The target was a transposase putative helix-turn-helix domain-containing protein from an Acidobacteriota bacterium.

Target sequence, possibly a single domain: MSKIRRTYKYRLWPNRKQREVLFSTLEVCRQLYNDALKERREAWKLCRTCVSFSMQSAQLPACKAADPALGKVYSQVLQDVLHRVDKTYQAFFRRGR

Starting nanobody, numbered sequentially along the chain: QVQLQESGGGLVQAGGSLRLSCAASGTTFRRLYTGWYRQAPGKEREFVATIFFFGITFYADSVKGRFTISRDNAKNTVYLQMNSLKPEDTAVYYCAVYGPRFGGELDFQKYWGQGTQVTVSS

Structure prediction before any mutation:
């Protein structure tokens, strides 16, 4: 059992190309999260308008077409990012009720 | 370095129309969002319209239904179509954009144009 553990370690390490794809995907998701959150905050601040998950999600196809980095990420992953923004934003404004 | 150039201002009679343009240059911004602001003499700069990264648009109540903001990402240009202009719309109109800094930092930086004068005569 112990004499084969070295082989299992190599199988767990992503190669350089896999690491680059992972980091770029995480960065795309982070930027999308921040942009979506900023949009909600600014829409309320400037116009007293609540931007919803549905409003932001409906624009994803156009955003992906305009930004190749977004286009490389599956739509379900990007939608999950927008769901997390929605959950965070709703929880924030429910606090203190 | 981002540079903004507004154009399309001028003198127009009440009820008329103008279209302002704001062209961005200096870097490739695919995640720009842009706002138009205006400042009348002796008044503070006020929000007019914005278009966000997701393409959602918002307008100040005073211009809603009369002004339309739009974007052409291929040209890095944002437009403000101003219809049914009133003397109260007289101001210097400023374009502003938010964009990420080079290097992918979290800080967004706001860039302003030099402004374009719109004068609406009665």
């Amino acid at each position: 059992m112990s004499k084969i553990r070295r082989t299992y370690k190599y199988r767990l390490w992503p190669n350089r190309k896999q690491r680059e794809v992972l980091f770029s995907t995480l960065e795309v998701c982070r930027q999308l999260y921040n942009d979506a959150l900023k949009e909600r905050r600014e829409a309320w601040k400037l116009c007293r308008t609540c931007v919803s998950f549905s409003m932001q999600s409906a624009q994803l196809p156009a955003c992906k077409a305009a930004d190749p980095a977004l286009g490389k990420v599956y739509s379900q992953v990007l939608q999950d990012v927008l769901h997390r923004v929605d959950k965070t934003y709703q929880a924030f404004f429910r606090r203190g009720r | 370095q981002v540079q903004l150039q507004e154009s399309g201002g001028g003198l127009v009679q009440a009820g008329g129309s103008l279209r302002l343009s704001c062209a961005a240059s200096g870097t490739t911004f695919r995640r720009l969002y842009t706002g138009w602001y205006r400042q009348a003499p002796g008044k503070e700069r006020e929000f007019v319209a914005t278009i966000f990264f997701f393409g959602i648009t918002f307008y100040a109540d005073s211009v809603k239904g009369r002004f339309t903001i739009s974007r052409d990402n291929a040209k890095n240009t944002v437009y403000l179509q101003m219809n049914s202009l009133k003397p109260e719309d007289t101001a210097v109109y400023y374009c502003a954009v938010y964009g990420p800094r080079f290097g992918g930092e979290l800080d967004f930086q706001k860039y302003w144009g030099q402004g374009t004068q719109v004068t609406v005569s009665s």

All structures and binding effects here came from computation, not experiment.

The first variant changed the nanobody's arginine 31 to serine, phenylalanine 53 to histidine, phenylalanine 58 to asparagine and glycine 104 to glutamine. In CDR1, Arg31 had bonded to target Gln31 and Asp35. In CDR2, Phe53 had rested on target Cys63 and Leu70, and Phe58 on target Ala43, Cys47 and Thr49. Gly104, in CDR3, had no consistent partner. The modelled interaction got weaker, and no reliable pose emerged. Giving up a salt bridge and hydrophobic surface together was a plausible cause.

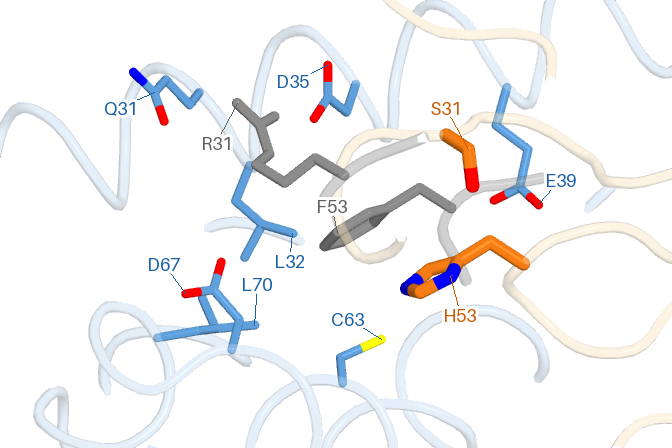
Phenylalanine 53 to histidine and arginine 31 to serine near target Gln31, Asp35 and Cys63, with old side chains gray, new ones orange and target residues blue. Dashes in these pictures mark polar contacts in a single prediction; the description keeps to bonds found in a majority of the models.

Again from the starting design, the next variant took phenylalanine 58 to leucine, tyrosine 59 to phenylalanine and leucine 106 to isoleucine. Phe58 had covered target Ala43, Cys47 and Thr49, while Tyr59 only grazed target Cys47, and Leu106 target Asn34. This was expected to be a stronger binder, and it became the parent sequence. All three positions kept their partners, and the nanobody's Ile56 gained target Val51. A smaller residue at 58 may have let CDR2 settle better, though no replacement was isolated.

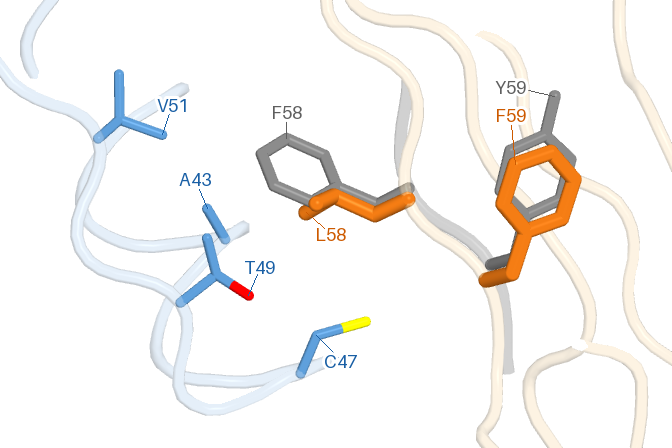
Phenylalanine 58 to leucine and tyrosine 59 to phenylalanine, with target Ala43, Cys47, Thr49 and Val51.

Phenylalanine 53 to isoleucine came with arginine 101 to isoleucine. In the new parent, Phe53 lay against target Asp35, and Arg101 brushed target Gln31. The pair was expected to hurt and was dropped. Its placement was uncertain, but a branched side chain may have substituted poorly for the flat ring.

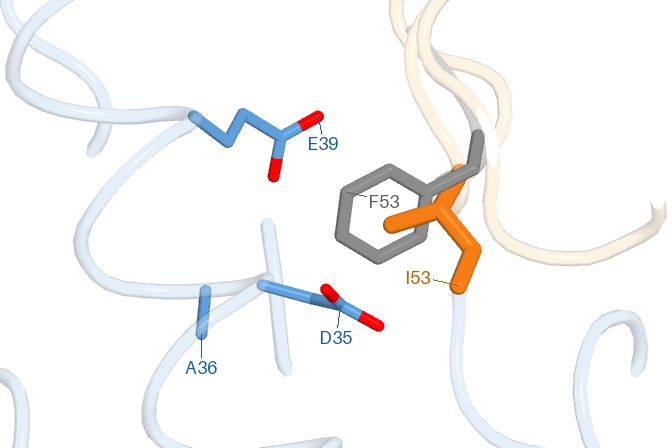
Phenylalanine 53 to isoleucine beside target Asp35, Ala36 and Glu39.

Another variant combined phenylalanine 52 to leucine, phenylalanine 59 to methionine, tyrosine 98 to phenylalanine and glycine 103 to asparagine. Phe52 had sat on target Glu39, Glu42 and Ala43, and Tyr98 on target Lys38. Phe59 had skimmed target Cys47, and Gly103 had no regular contact. By the model, it was less likely to bind. Without a dependable pose, the loss could not be assigned to any one replacement.

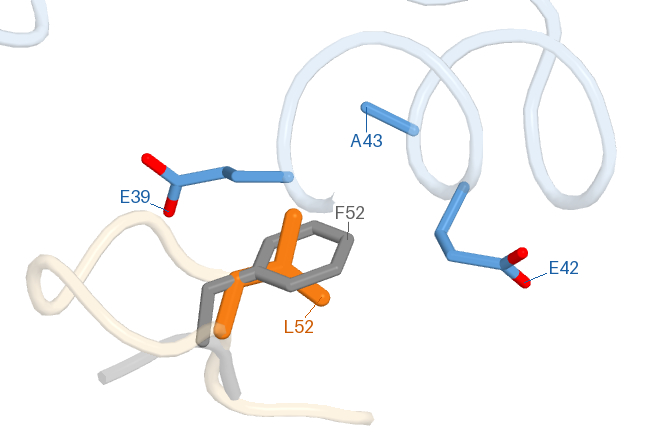
Phenylalanine 52 to leucine next to target Glu39, Glu42 and Ala43.

Next came arginine 30 to glycine, arginine 31 to serine and phenylalanine 53 to arginine. Arg30 had lightly touched target Ala66, Asp67 and Pro68, while Arg31 paired with target Asp35 and Phe53 leaned on it. The modelled interaction weakened. Arg53 formed salt bridges to target Asp35 and Asp67, but Gly30 and Ser31 held on to nothing. Moving positive charge to CDR2 apparently did not make up for the lost arginines and ring.

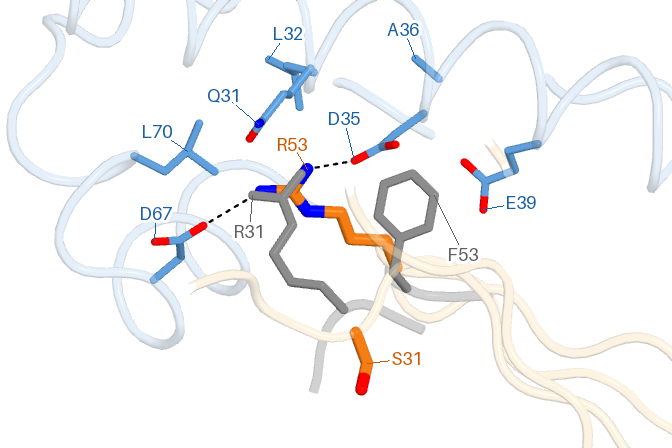
Phenylalanine 53 to arginine and arginine 31 to serine, with target Asp35, Glu39 and Asp67.

Arginine 31 to leucine was tried with phenylalanine 54 to isoleucine, arginine 101 to lysine and isoleucine 106 to valine. Arg31 had supplied the salt bridge to target Asp35, and Phe54 had nestled among target Leu32, Ala36, Glu39, Gln59, Cys63 and Leu82. Arg101 and Ile106 had only skirted target Gln31 and Asn34, respectively. The result was expected to be a much weaker binder, with no trustworthy pose. Losing the charge pair while reshaping a central hydrophobic contact probably mattered most.

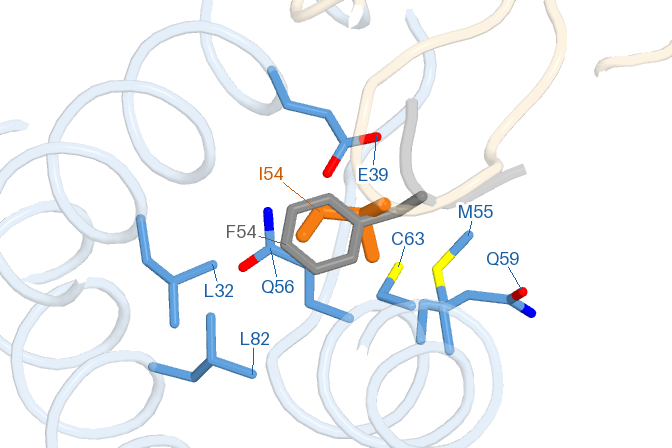
Phenylalanine 54 to isoleucine among target Leu32, Glu39, Gln59, Cys63 and Leu82.

The following variant changed phenylalanine 59 to tyrosine, arginine 101 to leucine, glycine 104 to asparagine and isoleucine 106 to glycine. Gly104 had no lasting contact, and the others had only grazed target Cys47, Gln31 and Asn34, in that order. The set was expected to hurt, and the complex could not be placed reliably. Such faint contacts did not explain the loss, although moving a glycine could have altered the shape of CDR3.

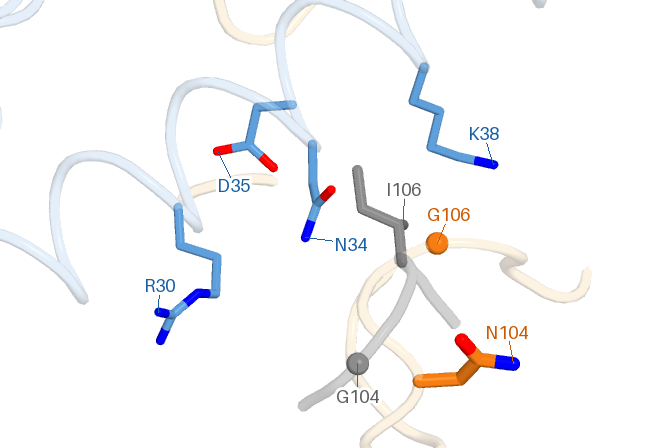
Isoleucine 106 to glycine and glycine 104 to asparagine near target Arg30, Asn34, Asp35 and Lys38.

One variant brought together phenylalanine 52 to leucine, phenylalanine 54 to leucine, isoleucine 56 to leucine and isoleucine 106 to leucine. Phe52 had covered target Glu39, Glu42 and Ala43, Phe54 the patch around target Leu32 and Cys63, and Ile56 target Glu39, Val51 and Met55. Ile106 had brushed target Asn34. The modelled interaction got much stronger, making this the parent sequence.

Leu52 retained target Glu39 and Ala43, and Leu56 target Met55. Leu54 let go of target Gln59 and Leu82 but gained Gln56 and a backbone hydrogen bond to Glu39. The restored Leu106 reached target Arg41. The nanobody's Phe53 spread onto target Lys38 and Glu39, while its Tyr33 left that lysine. The leucines may collectively have seated CDR2 more snugly against the helix. Leu52 had also appeared in an unfavorable variant, so that earlier result had said little about it alone.

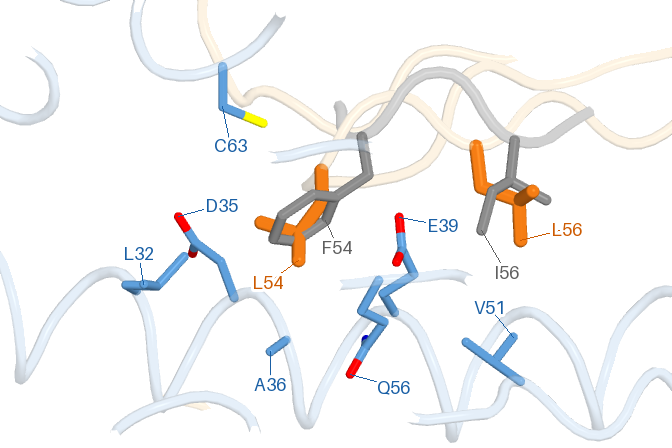
Phenylalanine 54 to leucine and isoleucine 56 to leucine, with target Leu32, Ala36, Glu39, Val51 and Gln56.

On this parent, tyrosine 33 to aspartate joined leucine 52 to valine, glycine 55 to serine and leucine 56 to isoleucine. Leu52 had contacted target Glu39 and Ala43, and Leu56 target Met55. Tyr33 had skimmed target Glu42 and Leu46, and Gly55 target Glu39 and Gln59. The variant was far less likely to bind, by the model, and its pose was unresolved. Branching close to the backbone and losing glycine may have strained the loop, while Asp33 added negative charge near a target glutamate.

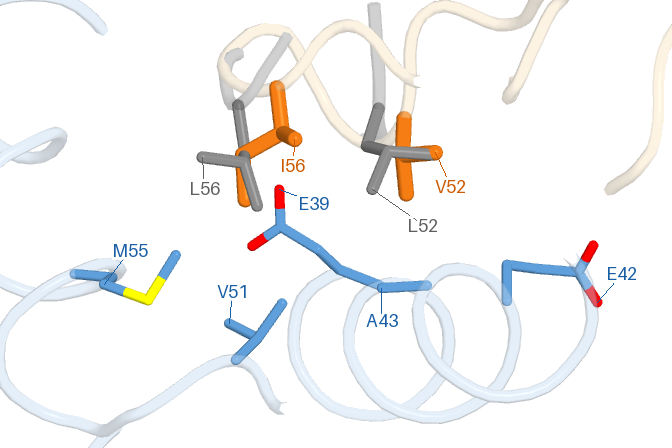
Leucine 56 to isoleucine and leucine 52 to valine beside target Glu39, Ala43, Val51 and Met55.

Leucine 56 to alanine was combined with phenylalanine 59 to leucine and arginine 101 to glycine. Leu56 had pressed on target Met55, whereas Phe59 was at the fringe of target Cys47, and Arg101 of target Asp35 and Lys38. These were expected to hurt badly. No convincing pose remained, but alanine was plausibly too short to reach the methionine.

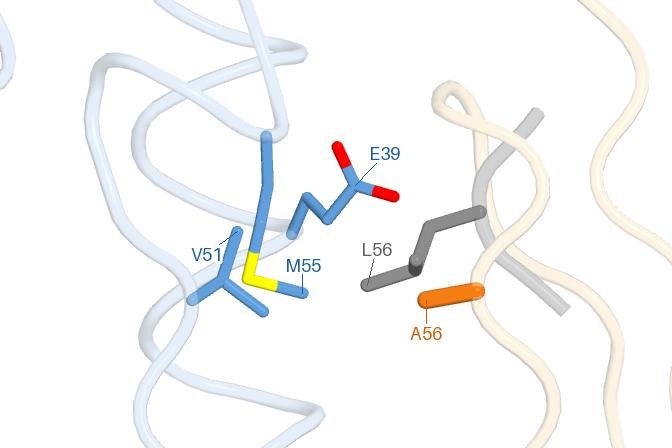
Leucine 56 to alanine with target Glu39, Val51 and Met55.

Then came arginine 30 to leucine, leucine 52 to isoleucine and arginine 101 to tyrosine. Arg30 in this parent formed a salt bridge to target Asp67, Leu52 lay on target Glu39 and Ala43, and Arg101 brushed target Asp35 and Lys38. The modelled interaction became much weaker, without a settled pose. Removing both arginines near target aspartates was one likely cost, and the different branching at 52 perhaps another.

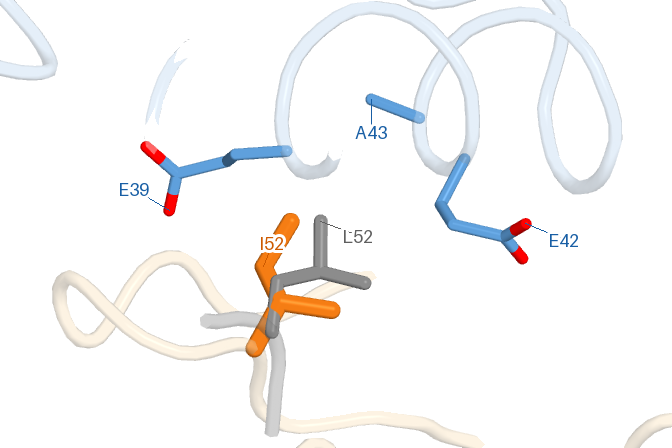
Leucine 52 to isoleucine near target Glu39, Glu42 and Ala43.

A further variant carried arginine 31 to lysine, leucine 52 to aspartate, arginine 101 to glutamate and phenylalanine 108 to leucine. Arg31 had paired with target Asp35, Leu52 had met target Glu39 and Ala43, and Phe108 had rested on target Lys38, which Arg101 grazed along with Asp35. A far weaker binder was expected, and no clear pose was found. The added carboxylates could have been repelled by the target's acidic residues.

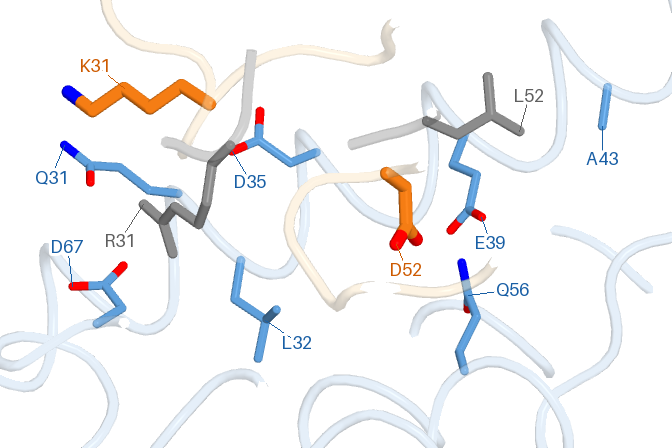
Arginine 31 to lysine and leucine 52 to aspartate, with target Asp35, Glu39, Ala43 and Asp67.

Arginine 30 to lysine accompanied tyrosine 33 to aspartate and leucine 58 to phenylalanine. Arg30 had bridged to target Asp67, Tyr33 had skirted target Glu42 and Leu46, and Leu58 had covered target Ala43, Cys47 and Thr49. By the model, binding became much less likely. Yet Lys30 and Phe58 kept the same partners, Asp33 gained a salt bridge to target Lys38, and Leu52 reached target Glu42. The contacts did not account for this outcome.

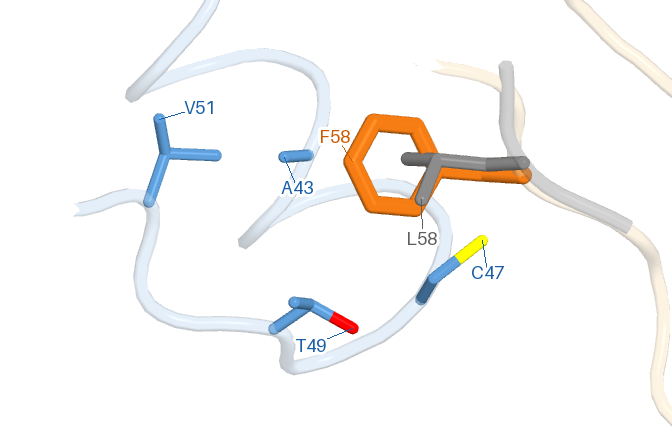
Leucine 58 to phenylalanine against target Ala43, Cys47, Thr49 and Val51.

Arginine 31 to lysine was also paired with leucine 58 to tyrosine. The arginine had engaged target Asp35, and the leucine target Ala43, Cys47 and Thr49. The modelled interaction weakened sharply, and the pose became unreliable. Lysine might not have reproduced arginine's hydrogen bonding, or the larger, more polar tyrosine might have fitted poorly.

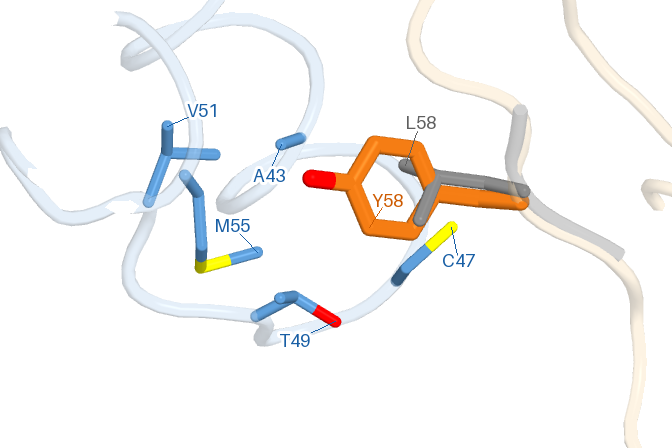
Leucine 58 to tyrosine with target Ala43, Cys47, Thr49 and Met55.

Phenylalanine 53 to asparagine was tested with leucine 106 to tryptophan. Phe53 had stretched across target Asp35, Lys38 and Glu39, and Leu106 had leaned on target Arg41. This was expected to be a weaker binder. Asn53 hydrogen bonded to target Asp35 but lost the other partners, and Trp106 found no stable contact, although the nanobody's Thr50 gained target Leu46. The new contacts seemingly could not repay the lost packing.

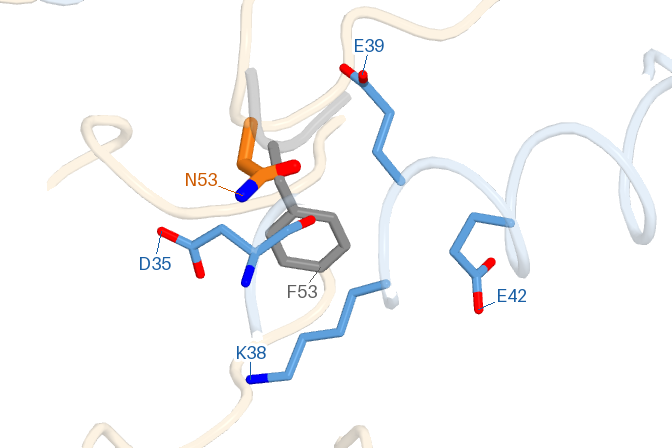
Phenylalanine 53 to asparagine beside target Asp35, Lys38, Glu39 and Glu42.

Another pair was tyrosine 33 to alanine and phenylalanine 59 to tyrosine. Both old residues had been marginal, Tyr33 near target Glu42 and Leu46, and Phe59 near target Cys47. The replacements were expected to help, and this became the parent sequence. Ala33 made no consistent contact and Tyr59 stayed marginal. Elsewhere, Arg31 packed against target Asp67 and Leu52 against target Glu42, though Glu105 came close to the like-charged target Glu27. Removing the ring at 33 may have given neighbors room, but that replacement was not tested alone.

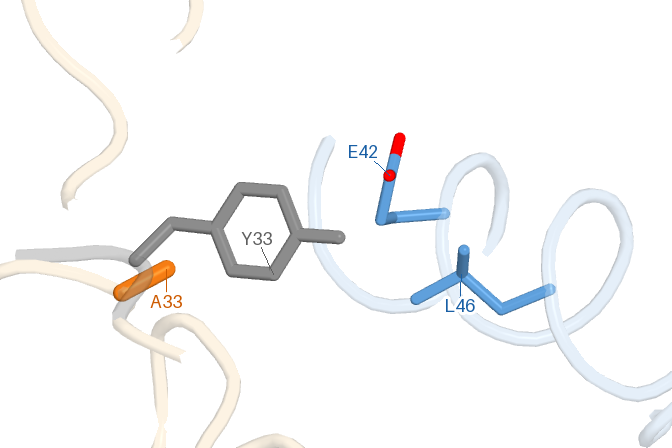
Tyrosine 33 to alanine with target Glu42 and Leu46.

From there, a variant changed arginine 30 to phenylalanine, arginine 31 to histidine, leucine 54 to histidine and glycine 55 to arginine. Both arginines had bridged to target Asp67, and Arg31 also to target Asp35. Leu54 had sat among target Leu32, Asp35, Ala36, Glu39 and Gln56, with Gly55 skimming target Glu39 and Gln59. It was far less likely to bind, by the model, and had no credible pose. The charge pairs and hydrophobic fit were probably disrupted together.

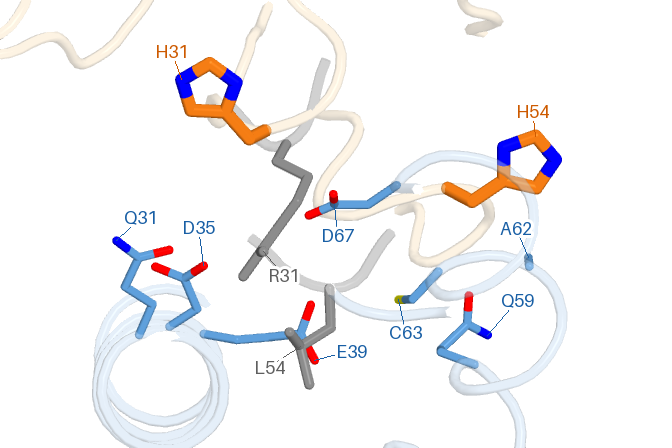
Leucine 54 to histidine and arginine 31 to histidine, overlaid on the parent's pose, near target Asp35, Glu39, Cys63 and Asp67.

Arginine 30 to lysine was combined with leucine 52 to asparagine. Arg30 had paired with target Asp67, and Leu52 had lain across target Glu39, Glu42 and Ala43. The modelled interaction got much weaker, leaving the pose uncertain. Lysine had kept that salt bridge in an earlier, also unfavorable, variant, so the polar residue at 52 was a suspect, but neither replacement could be cleared.

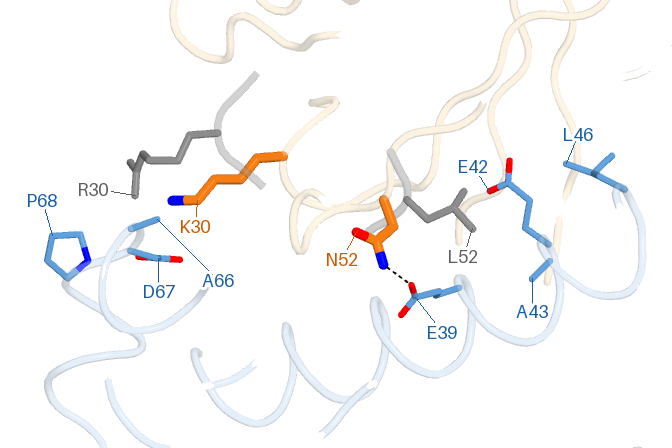
Leucine 52 to asparagine and arginine 30 to lysine, with target Glu39, Glu42, Ala43 and Asp67.

The best design overall was the parent sequence that introduced Ala33. It also carried leucines at 52, 54, 56 and 58, while positions 59 and 106 had returned to their starting residues. It had a confidently modelled interface and was expected to be a much stronger binder than the start.

Final nanobody: QVQLQESGGGLVQAGGSLRLSCAASGTTFRRLATGWYRQAPGKEREFVATILFLGLTLYADSVKGRFTISRDNAKNTVYLQMNSLKPEDTAVYYCAVYGPRFGGELDFQKYWGQGTQVTVSS

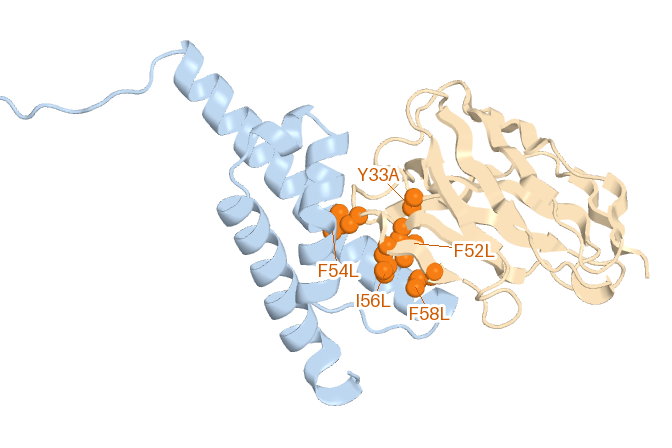
The whole final complex, with the target pale blue, the nanobody pale orange and side chains differing from the start as orange spheres.

For this target, the predictions favored a leucine-rich CDR2 against the helical surface: Leu52 on target Glu39, Glu42 and Ala43, Leu54 by target Leu32 and Ala36, Leu56 on target Met55, and Leu58 on target Ala43, Cys47 and Thr49. They kept Phe53 across target Asp35, Lys38 and Glu39, with the CDR2 backbone hydrogen bonding to that glutamate. In CDR1 they favored arginines at 30 and 31 facing target Asp67 and Asp35, and accepted alanine at 33. Support came from framework Phe47 on target Leu46 and Cys47, and from CDR3, with Tyr98 on target Glu42, Leu106 on target Asn34 and Leu37, and Phe108 on target Lys38 and Glu42.

The predictions argued against replacing those arginines, even with lysine, putting polar or charged residues at 52 to 54, shortening 56, or returning a ring to 58. Because every variant combined replacements, these preferences were better supported as a pattern than position by position.